# An antibody Fv against LSm6, mutation by mutation

Our target is the U6 snRNA-associated Sm-like protein LSm6: MSSPEPQGEPQPVSGSPSEFLRNIVGKRVKVRIGSGVDYTGLLTCLDGYMNVALEQAEEWAGEVKTAAYGDCFLRGNNVLYISALEDL

We start from this antibody Fv: VH: EVQLVESGGGLVQPGGSLRLSCAASGFDLEYAQMHWVRQAPGKGLEWVARIFTKIGDTRYADSVKGRFTISADTSKNTAYLQMNSLRAEDTAVYYCARRIVFDEDPDDQPFYWGQGTLVTVSS VL: DIQMTQSPSSLSASVGDRVTITCRASQDLNPISSEMMAWYQQKPGKAPKLLIYWLSTLESGVPSRFSGSGSGTDFTLTISSLQPEDFATYYCQQVFSGLRTFGQGTKVEIK

Structure prediction before any mutation:
């Protein structure tokens, strides 16, 4: 156990979850929540608690669109994962 | 520390043009939405425009659509509002504001305002 | 487009009073869109200051006497015990389809 850690803010690792999340801001994404519902939209804001803001958001149950919300906020404690749609 | 400094306000005749600048420091424009909000003398706040700098996506209020253009220059860390075909009702203090799009620091203000620049449209 | 109507347009209150300011949306906002609501404070000659965002989240450094709530068409900002520094004008703000709409403002004055 000899690796020193930098002082101060958390240290990101190359290819880290934080670097991934930084790169997908401004992309269209799919956000899966704990209930199994998906939200797609433009990722406009993301914070350290995984709170998510989407623009032009749509709600999906499987392959069925169930709602359109315009702007929405998804609380981070409900978020299972975020994936970029443009890279799929 | 975050700073936003608006400039370019002044007196202009109806039908004229003016370009406002918003010089930013303490953050990268690429990871922000930049907004313009105006306040006519003695009146409330009116949102004008925003740019999502990373992707170049813009939105405008109906009252300015087709006359105003928001833009950003990341090399100068500066956002702009080009105002054309100005009218008397465009007279206001114009604030720029930054919305964080990726917030890793809970002490950062998610929506930070500049101090404003006055635009007066009068004959 | 969604319009936001604040009430009252002004009120007078004493230090220590509980103050409630309301904001009504012109359309029913579903629960997820309702969570985009924000509140701002503005003092004369100053830029506005964010108080509350995401419906009920306090901005860093904002005292816990401020709270936000609401859904559908009706939203409230509450100051549980008014302090001398709270005399200002308050604005609600909604975001819908990337458009931001402010209420017309509520001026809170000392009685």

Numbering runs sequentially along each chain, without an antibody scheme. Every structure here is predicted, and every effect comes from comparing computed interfaces, with nothing measured.

Let's walk across the site. The heavy chain meets the target helix carrying S18, L21 and R22, continues over V25 and G26, and follows the strand from L42 to D47. Heavy-chain R50 and R59 form salt bridges with target E55. The light chain mainly covers the target's stretch from Y69 to R75. At each step we mutate the best design so far, which we call the parent sequence.

## The helix and the neighbouring strands

We begin with heavy-chain I55H and D103R, together with light-chain F96H. In the parent sequence, I55 rests against target G26 and L42. D103 lies against target D47 and makes backbone hydrogen bonds with L46 and G48, while F96 only grazes target G70 and D71.

Following these mutations, the complex is predicted to be far less stable, so we keep the starting design. The model cannot place this variant reliably, which leaves no new contacts to read and no way to single out a cause.

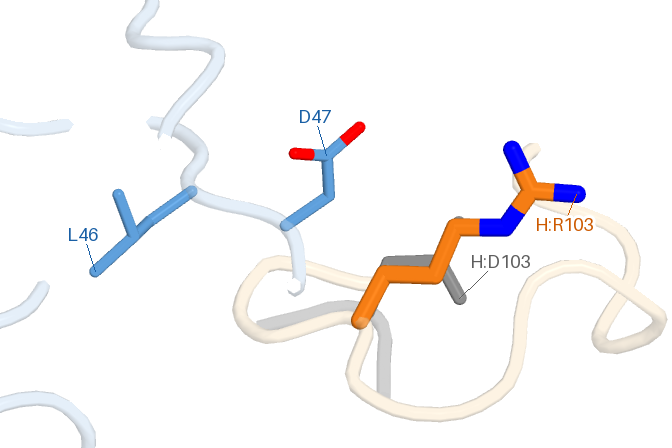
Heavy-chain D103R beside target L46 and D47, with the old side chain in gray, the new one in orange and the target's residues in blue. These views use one predicted model apiece and draw its polar contacts as dashes; a bond that most other predictions lack is treated as absent in the text.

Step two is heavy-chain Y31L in CDR-H1, where the tyrosine leans on R22 of the target helix. Relative to the parent sequence, this strengthens the predicted association, and we carry it forward. The leucine touches the same arginine, so the contacts don't explain the gain. Perhaps a smaller aliphatic group fits more easily along the arginine's hydrocarbon stem.

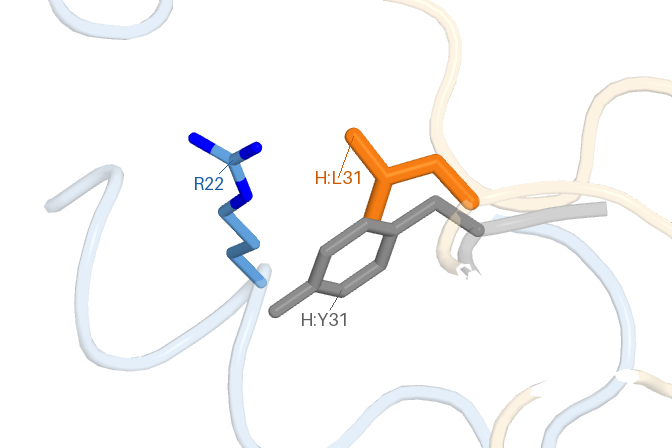
Heavy-chain Y31L beside target R22.

Step three is light-chain M36L in CDR-L1. The methionine lies across target D71, C72 and F73. Our model suggests that the mutation has little effect on recognition, and the parent sequence stands. Leucine covers the same residues, so either hydrophobic side chain seems adequate.

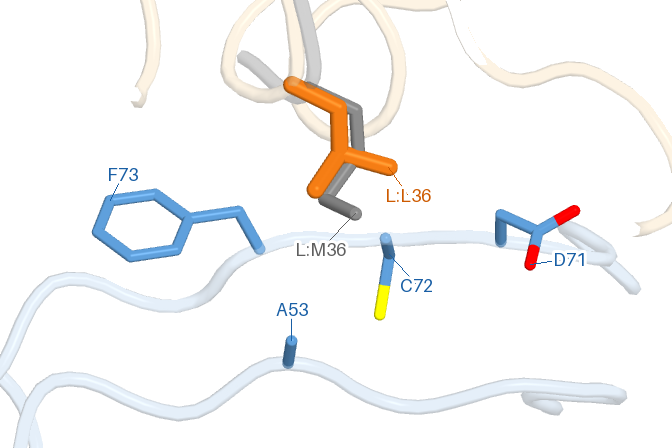
Light-chain M36L with target A53, D71, C72 and F73.

Step four is heavy-chain V101L in CDR-H3. The valine touches target V25 and T44, and its backbone hydrogen-bonds to that of L46. Following this mutation, the modelled complex is much less stable, and we keep valine.

Leucine retains the backbone bond and V25 but loses T44. A plausible reading is that, with the backbone held against the target strand, a longer side chain has trouble fitting where a compact, beta-branched one sits.

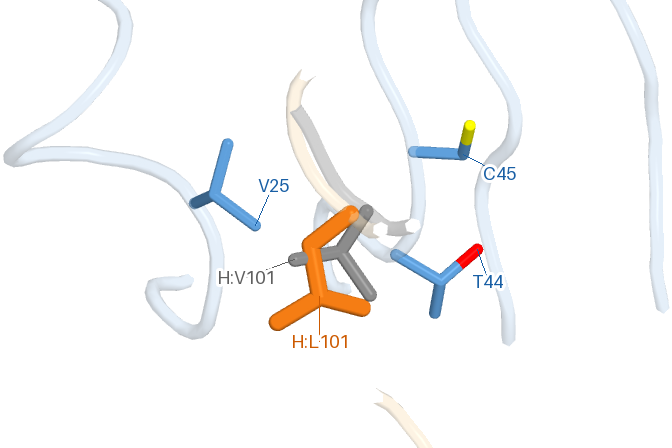
Heavy-chain V101L with target V25, T44 and C45.

Step five combines heavy-chain F102L with light-chain I32L and M36L. F102 nestles among target L21, R22, V25 and L46. I32 touches target Y39, Y69 and C72 and pairs with the backbone of F73, while M36 covers target D71 to F73. Compared with the parent sequence, the predicted association is stronger, and we adopt all three leucines.

Each keeps its predecessor's partners, and light-chain L32 also reaches target L74. On the heavy chain, K54 takes over from F52 against target V25, and V101 leaves target T44, so losing that contact is unlikely to explain step four by itself. The added hydrophobic contact with L74 may help, but we can't divide up the credit, beyond recalling that M36L alone is neutral.

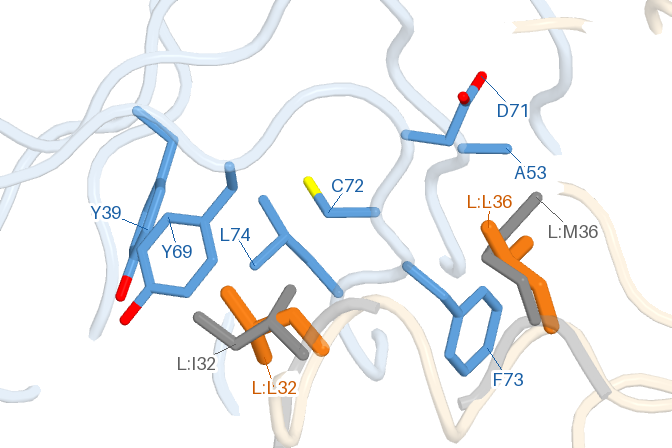
Light-chain I32L and M36L with target Y39, Y69 and D71 to L74.

## Around target D47, E55 and R75

Step six pairs heavy-chain E104N with light-chain W54V. The glutamate hydrogen-bonds to target S18, and the tryptophan spreads over target D47, N51 and F73. Our model suggests that the pair hinders recognition, so we keep neither.

The asparagine hardly reaches S18, the valine holds only F73, and heavy-chain L102 loses target V25. Both replacements are shorter, and lost reach at either position could account for the result.

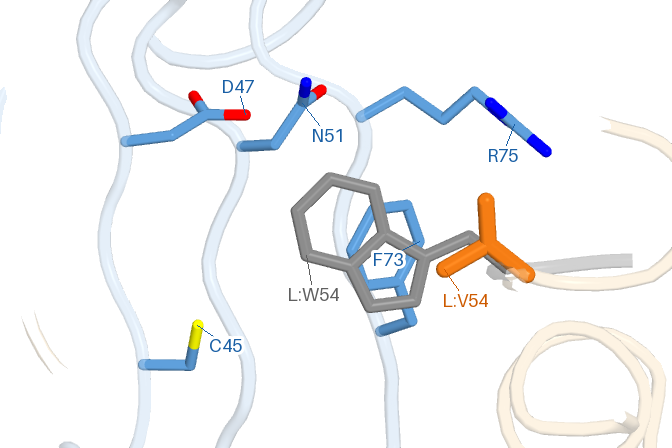
Light-chain W54V with target C45, D47, N51, F73 and R75.

Step seven is heavy-chain Q33S, at a CDR-H1 glutamine that just brushes target T44 and E55. With serine there, the complex is predicted to be far less stable, and glutamine stays. No trustworthy binding geometry emerges for the variant. Such faint original contacts don't explain so large a loss, though the glutamine may support the neighbouring binder loops.

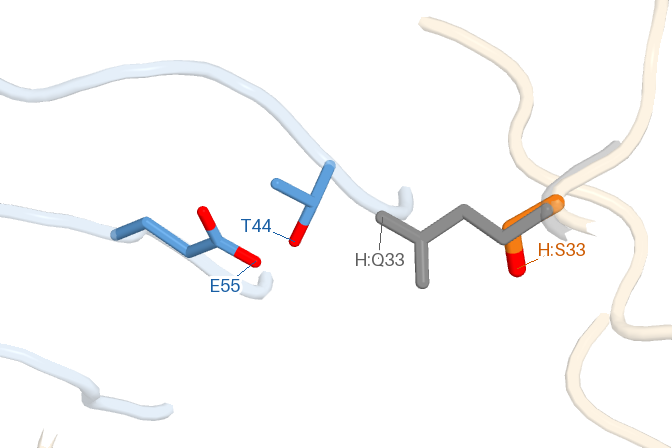
Heavy-chain Q33S, laid onto the parent sequence's pose, with target T44 and E55.

Step eight is light-chain S56D in CDR-L2, where the serine sits at the fringe of target R75. Relative to the parent sequence, the computed association is essentially unaltered, so we leave the mutation behind.

The aspartate does form a salt bridge with R75, and light-chain E35 settles against that arginine too. The new charge pair may only repay the cost of shedding water, particularly as R75 already has an acidic partner.

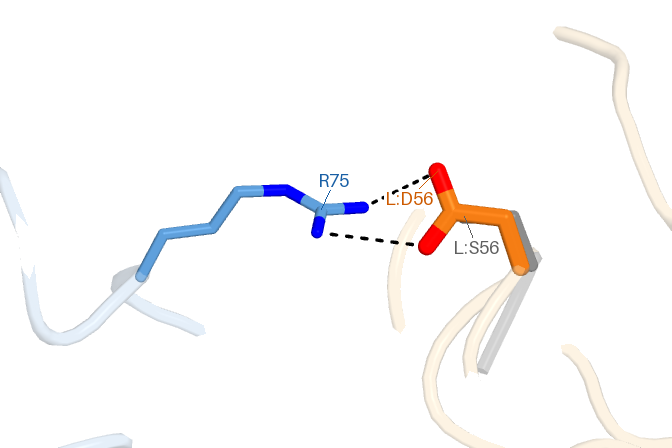
Light-chain S56D beside target R75.

## The L42–D47 strand and the D71 loop

Step nine brings heavy-chain F52L and D103I. F52 lies on target G26 and T44, while D103 touches target D47 and bonds to the backbone of L46 and G48. Our model suggests that these mutations severely hinder recognition, and we drop both.

The isoleucine preserves the aspartate's contacts and adds target C45, which light-chain W54 now meets as well. The leucine keeps G26 but gives up T44 to heavy-chain V101, and heavy-chain K54 loses its hydrogen bonds to the backbone of target N23 and V25. That points toward a disturbed CDR-H2, although D103I could contribute.

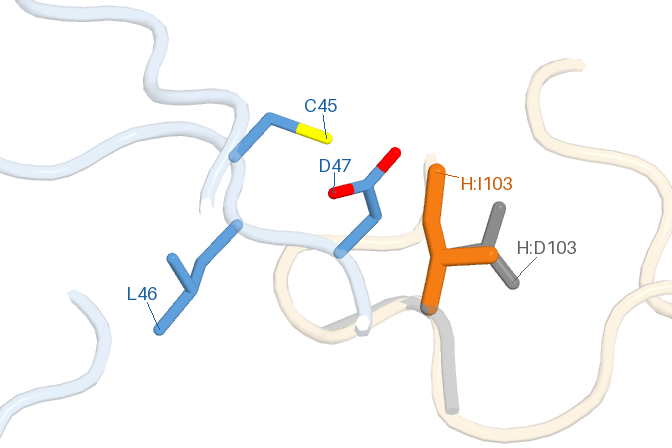
Heavy-chain D103I with target C45, L46 and D47.

Step ten joins heavy-chain R99S to light-chain E35Y. The arginine skims target T44, C45 and A53; the glutamate touches target F73 and forms a salt bridge with R75. After both mutations, the modelled complex is about equally stable, and the parent sequence remains.

The serine has no lasting target contact, and the tyrosine lies against F73 and R75 without the salt bridge. Heavy-chain V101 regains target T44, but heavy-chain D103 loses its bond to target G48, and light-chain V95 leaves target D71. Gains and losses may simply cancel.

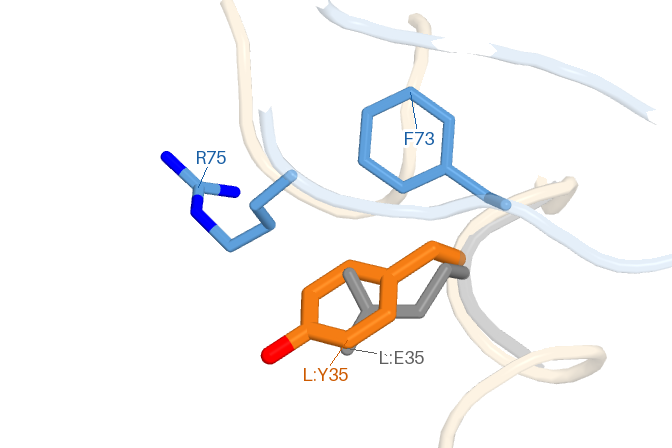
Light-chain E35Y with target F73 and R75.

Step eleven is light-chain F96L in CDR-L3, where the ring makes only glancing contact with target D71. Against the parent sequence, the predicted association hardly changes, so we retain phenylalanine. Leucine is just as peripheral, which suggests that the ring contributes little to the interface.

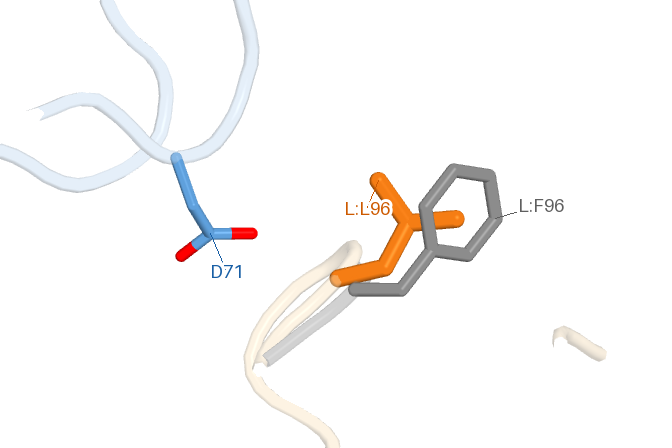
Light-chain F96L beside target D71.

Step twelve combines heavy-chain L31V and I55D with light-chain S97P. L31 touches target R22, I55 covers target G26 and L42, and the backbone of S97 hydrogen-bonds to target D71. The model predicts much poorer recognition, and none of these goes forward.

Valine still meets R22, but the aspartate has nearly let go of G26 and L42, and the proline loses the bond to D71. New contacts elsewhere, with target N23, T44 and C45, don't compensate. A charge is a poor match for a nonpolar patch, and proline has no backbone NH to donate, so either is a reasonable suspect.

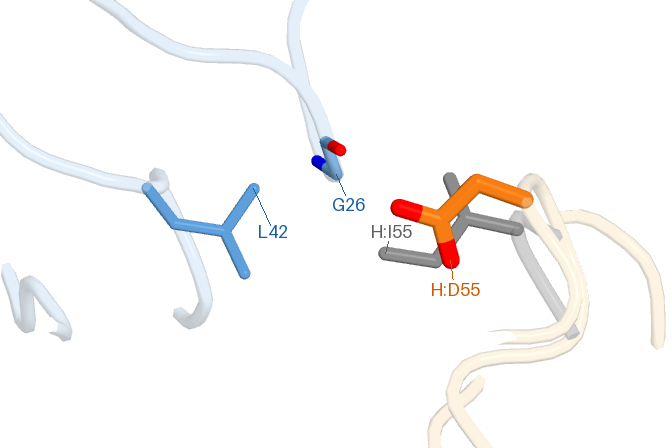
Heavy-chain I55D with target G26 and L42.

## The surface around target T44 and C45

Step thirteen is heavy-chain F52H, changing only the ring that lies on target G26 and T44. Following this mutation, the predicted complex is less stable, and we keep phenylalanine.

Histidine shifts to target L42. Heavy-chain L31 and V101 pick up contacts, but heavy-chain R59 loses its salt bridge with target E55, and heavy-chain K54 again loses its bonds to target N23 and V25. Both variants lacking F52 share that K54 loss, so the phenyl ring probably helps position CDR-H2.

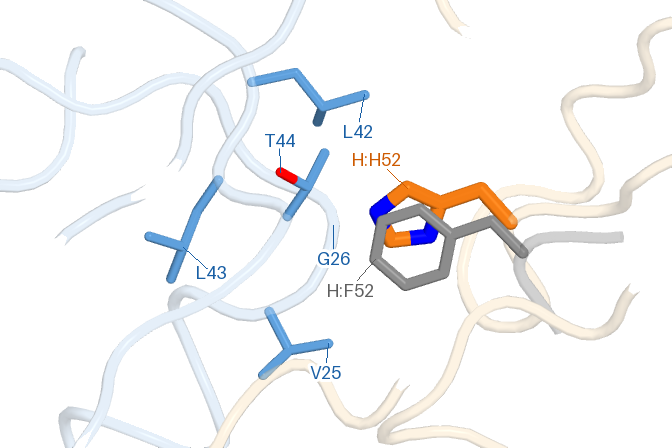
Heavy-chain F52H with target V25, G26 and L42 to T44.

Step fourteen is light-chain L36R, at the leucine covering target D71, C72 and F73. Relative to the parent sequence, the computed association weakens, so leucine stays.

Arginine gains a salt bridge with D71 and keeps F73, but gives up C72, while heavy-chain E104 loses its hydrogen bond to target S18. Since methionine and leucine perform alike here, nonpolar coverage seems to be worth more than a charge pair.

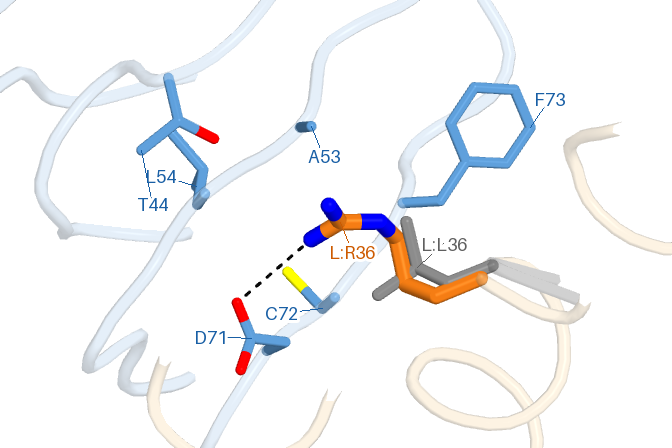
Light-chain L36R with target residues including A53, D71, C72 and F73.

Step fifteen changes both ends of CDR-H3, with heavy-chain R99Q and P110F. The arginine only skirts target T44, C45 and A53, and the proline has no persistent target contact. Our model suggests that the pair enhances recognition, and we adopt both.

The glutamine makes no sustained contact, while the phenylalanine settles on target C45, as does light-chain W54. Heavy-chain D103 now lies close to the like charge of target D47. Better burial of C45 may outweigh that repulsion, though removing the arginine could also matter, and neither mutation is tested alone.

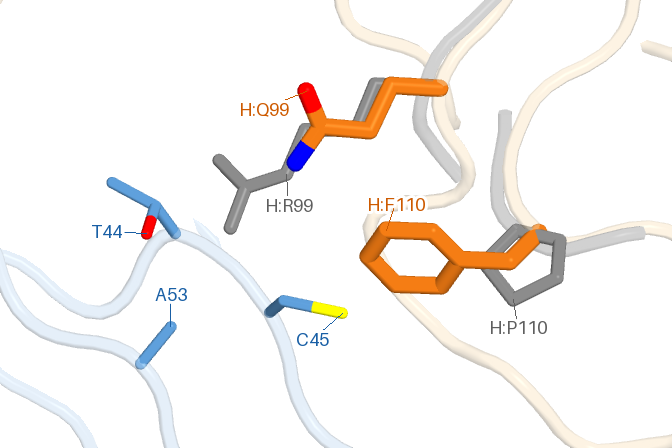
Heavy-chain R99Q and P110F with target T44, C45 and A53.

## The interface as a whole

Our best design carries heavy-chain Y31L, R99Q, F102L and P110F, with light-chain I32L and M36L. Its predicted interface is far better than the starting one, and the modelled pose is confident.

Here is its sequence: VH: EVQLVESGGGLVQPGGSLRLSCAASGFDLELAQMHWVRQAPGKGLEWVARIFTKIGDTRYADSVKGRFTISADTSKNTAYLQMNSLRAEDTAVYYCARQIVLDEDPDDQFFYWGQGTLVTVSS VL: DIQMTQSPSSLSASVGDRVTITCRASQDLNPLSSELMAWYQQKPGKAPKLLIYWLSTLESGVPSRFSGSGSGTDFTLTISSLQPEDFATYYCQQVFSGLRTFGQGTKVEIK

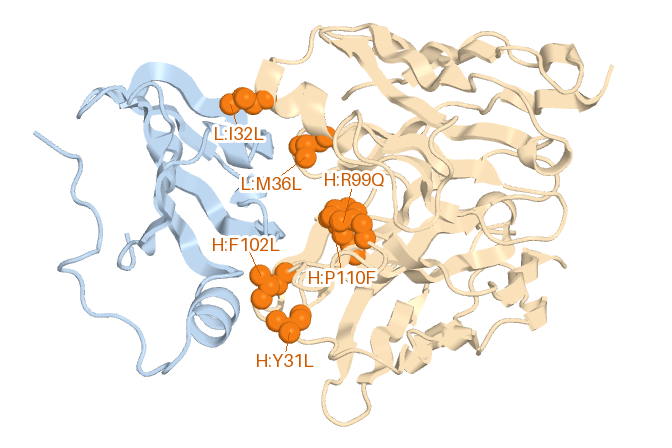
The whole final complex, with the target in pale blue, the binder in pale orange and the side chains that differ from the start as orange spheres.

So what does LSm6 want from a binder? On the heavy chain, the predictions favor leucine over tyrosine at 31, against target R22, and a hydrophobic residue at 102, among target L21, V25 and L46. They favor a compact valine at 101, with the backbones of 101 and 103 bonded along target L46 to G48. In CDR-H2, keep the phenyl ring at 52, a nonpolar residue at 55, K54 reaching the target backbone, and R50 and R59 facing target E55. Heavy-chain Q99 and F110 are favored as a pair, with the ring on target C45.

On the light chain, the favored design has leucines at 32 and 36 around target C72 and F73, a broad tryptophan at 54, and the backbone of 97 and 98 bonded to target D71.

The predictions argue against lengthening heavy-chain V101, replacing heavy-chain F52, shrinking heavy-chain Q33 or putting arginine at light-chain 36. Aspartate at heavy-chain 55, proline at light-chain 97, and shorter residues at heavy-chain 104 or light-chain 54 are also suspect, though we see them only in combinations. Added salt bridges bring no predicted gain here; the model leans toward well-fitted nonpolar side chains around intact backbone hydrogen bonds.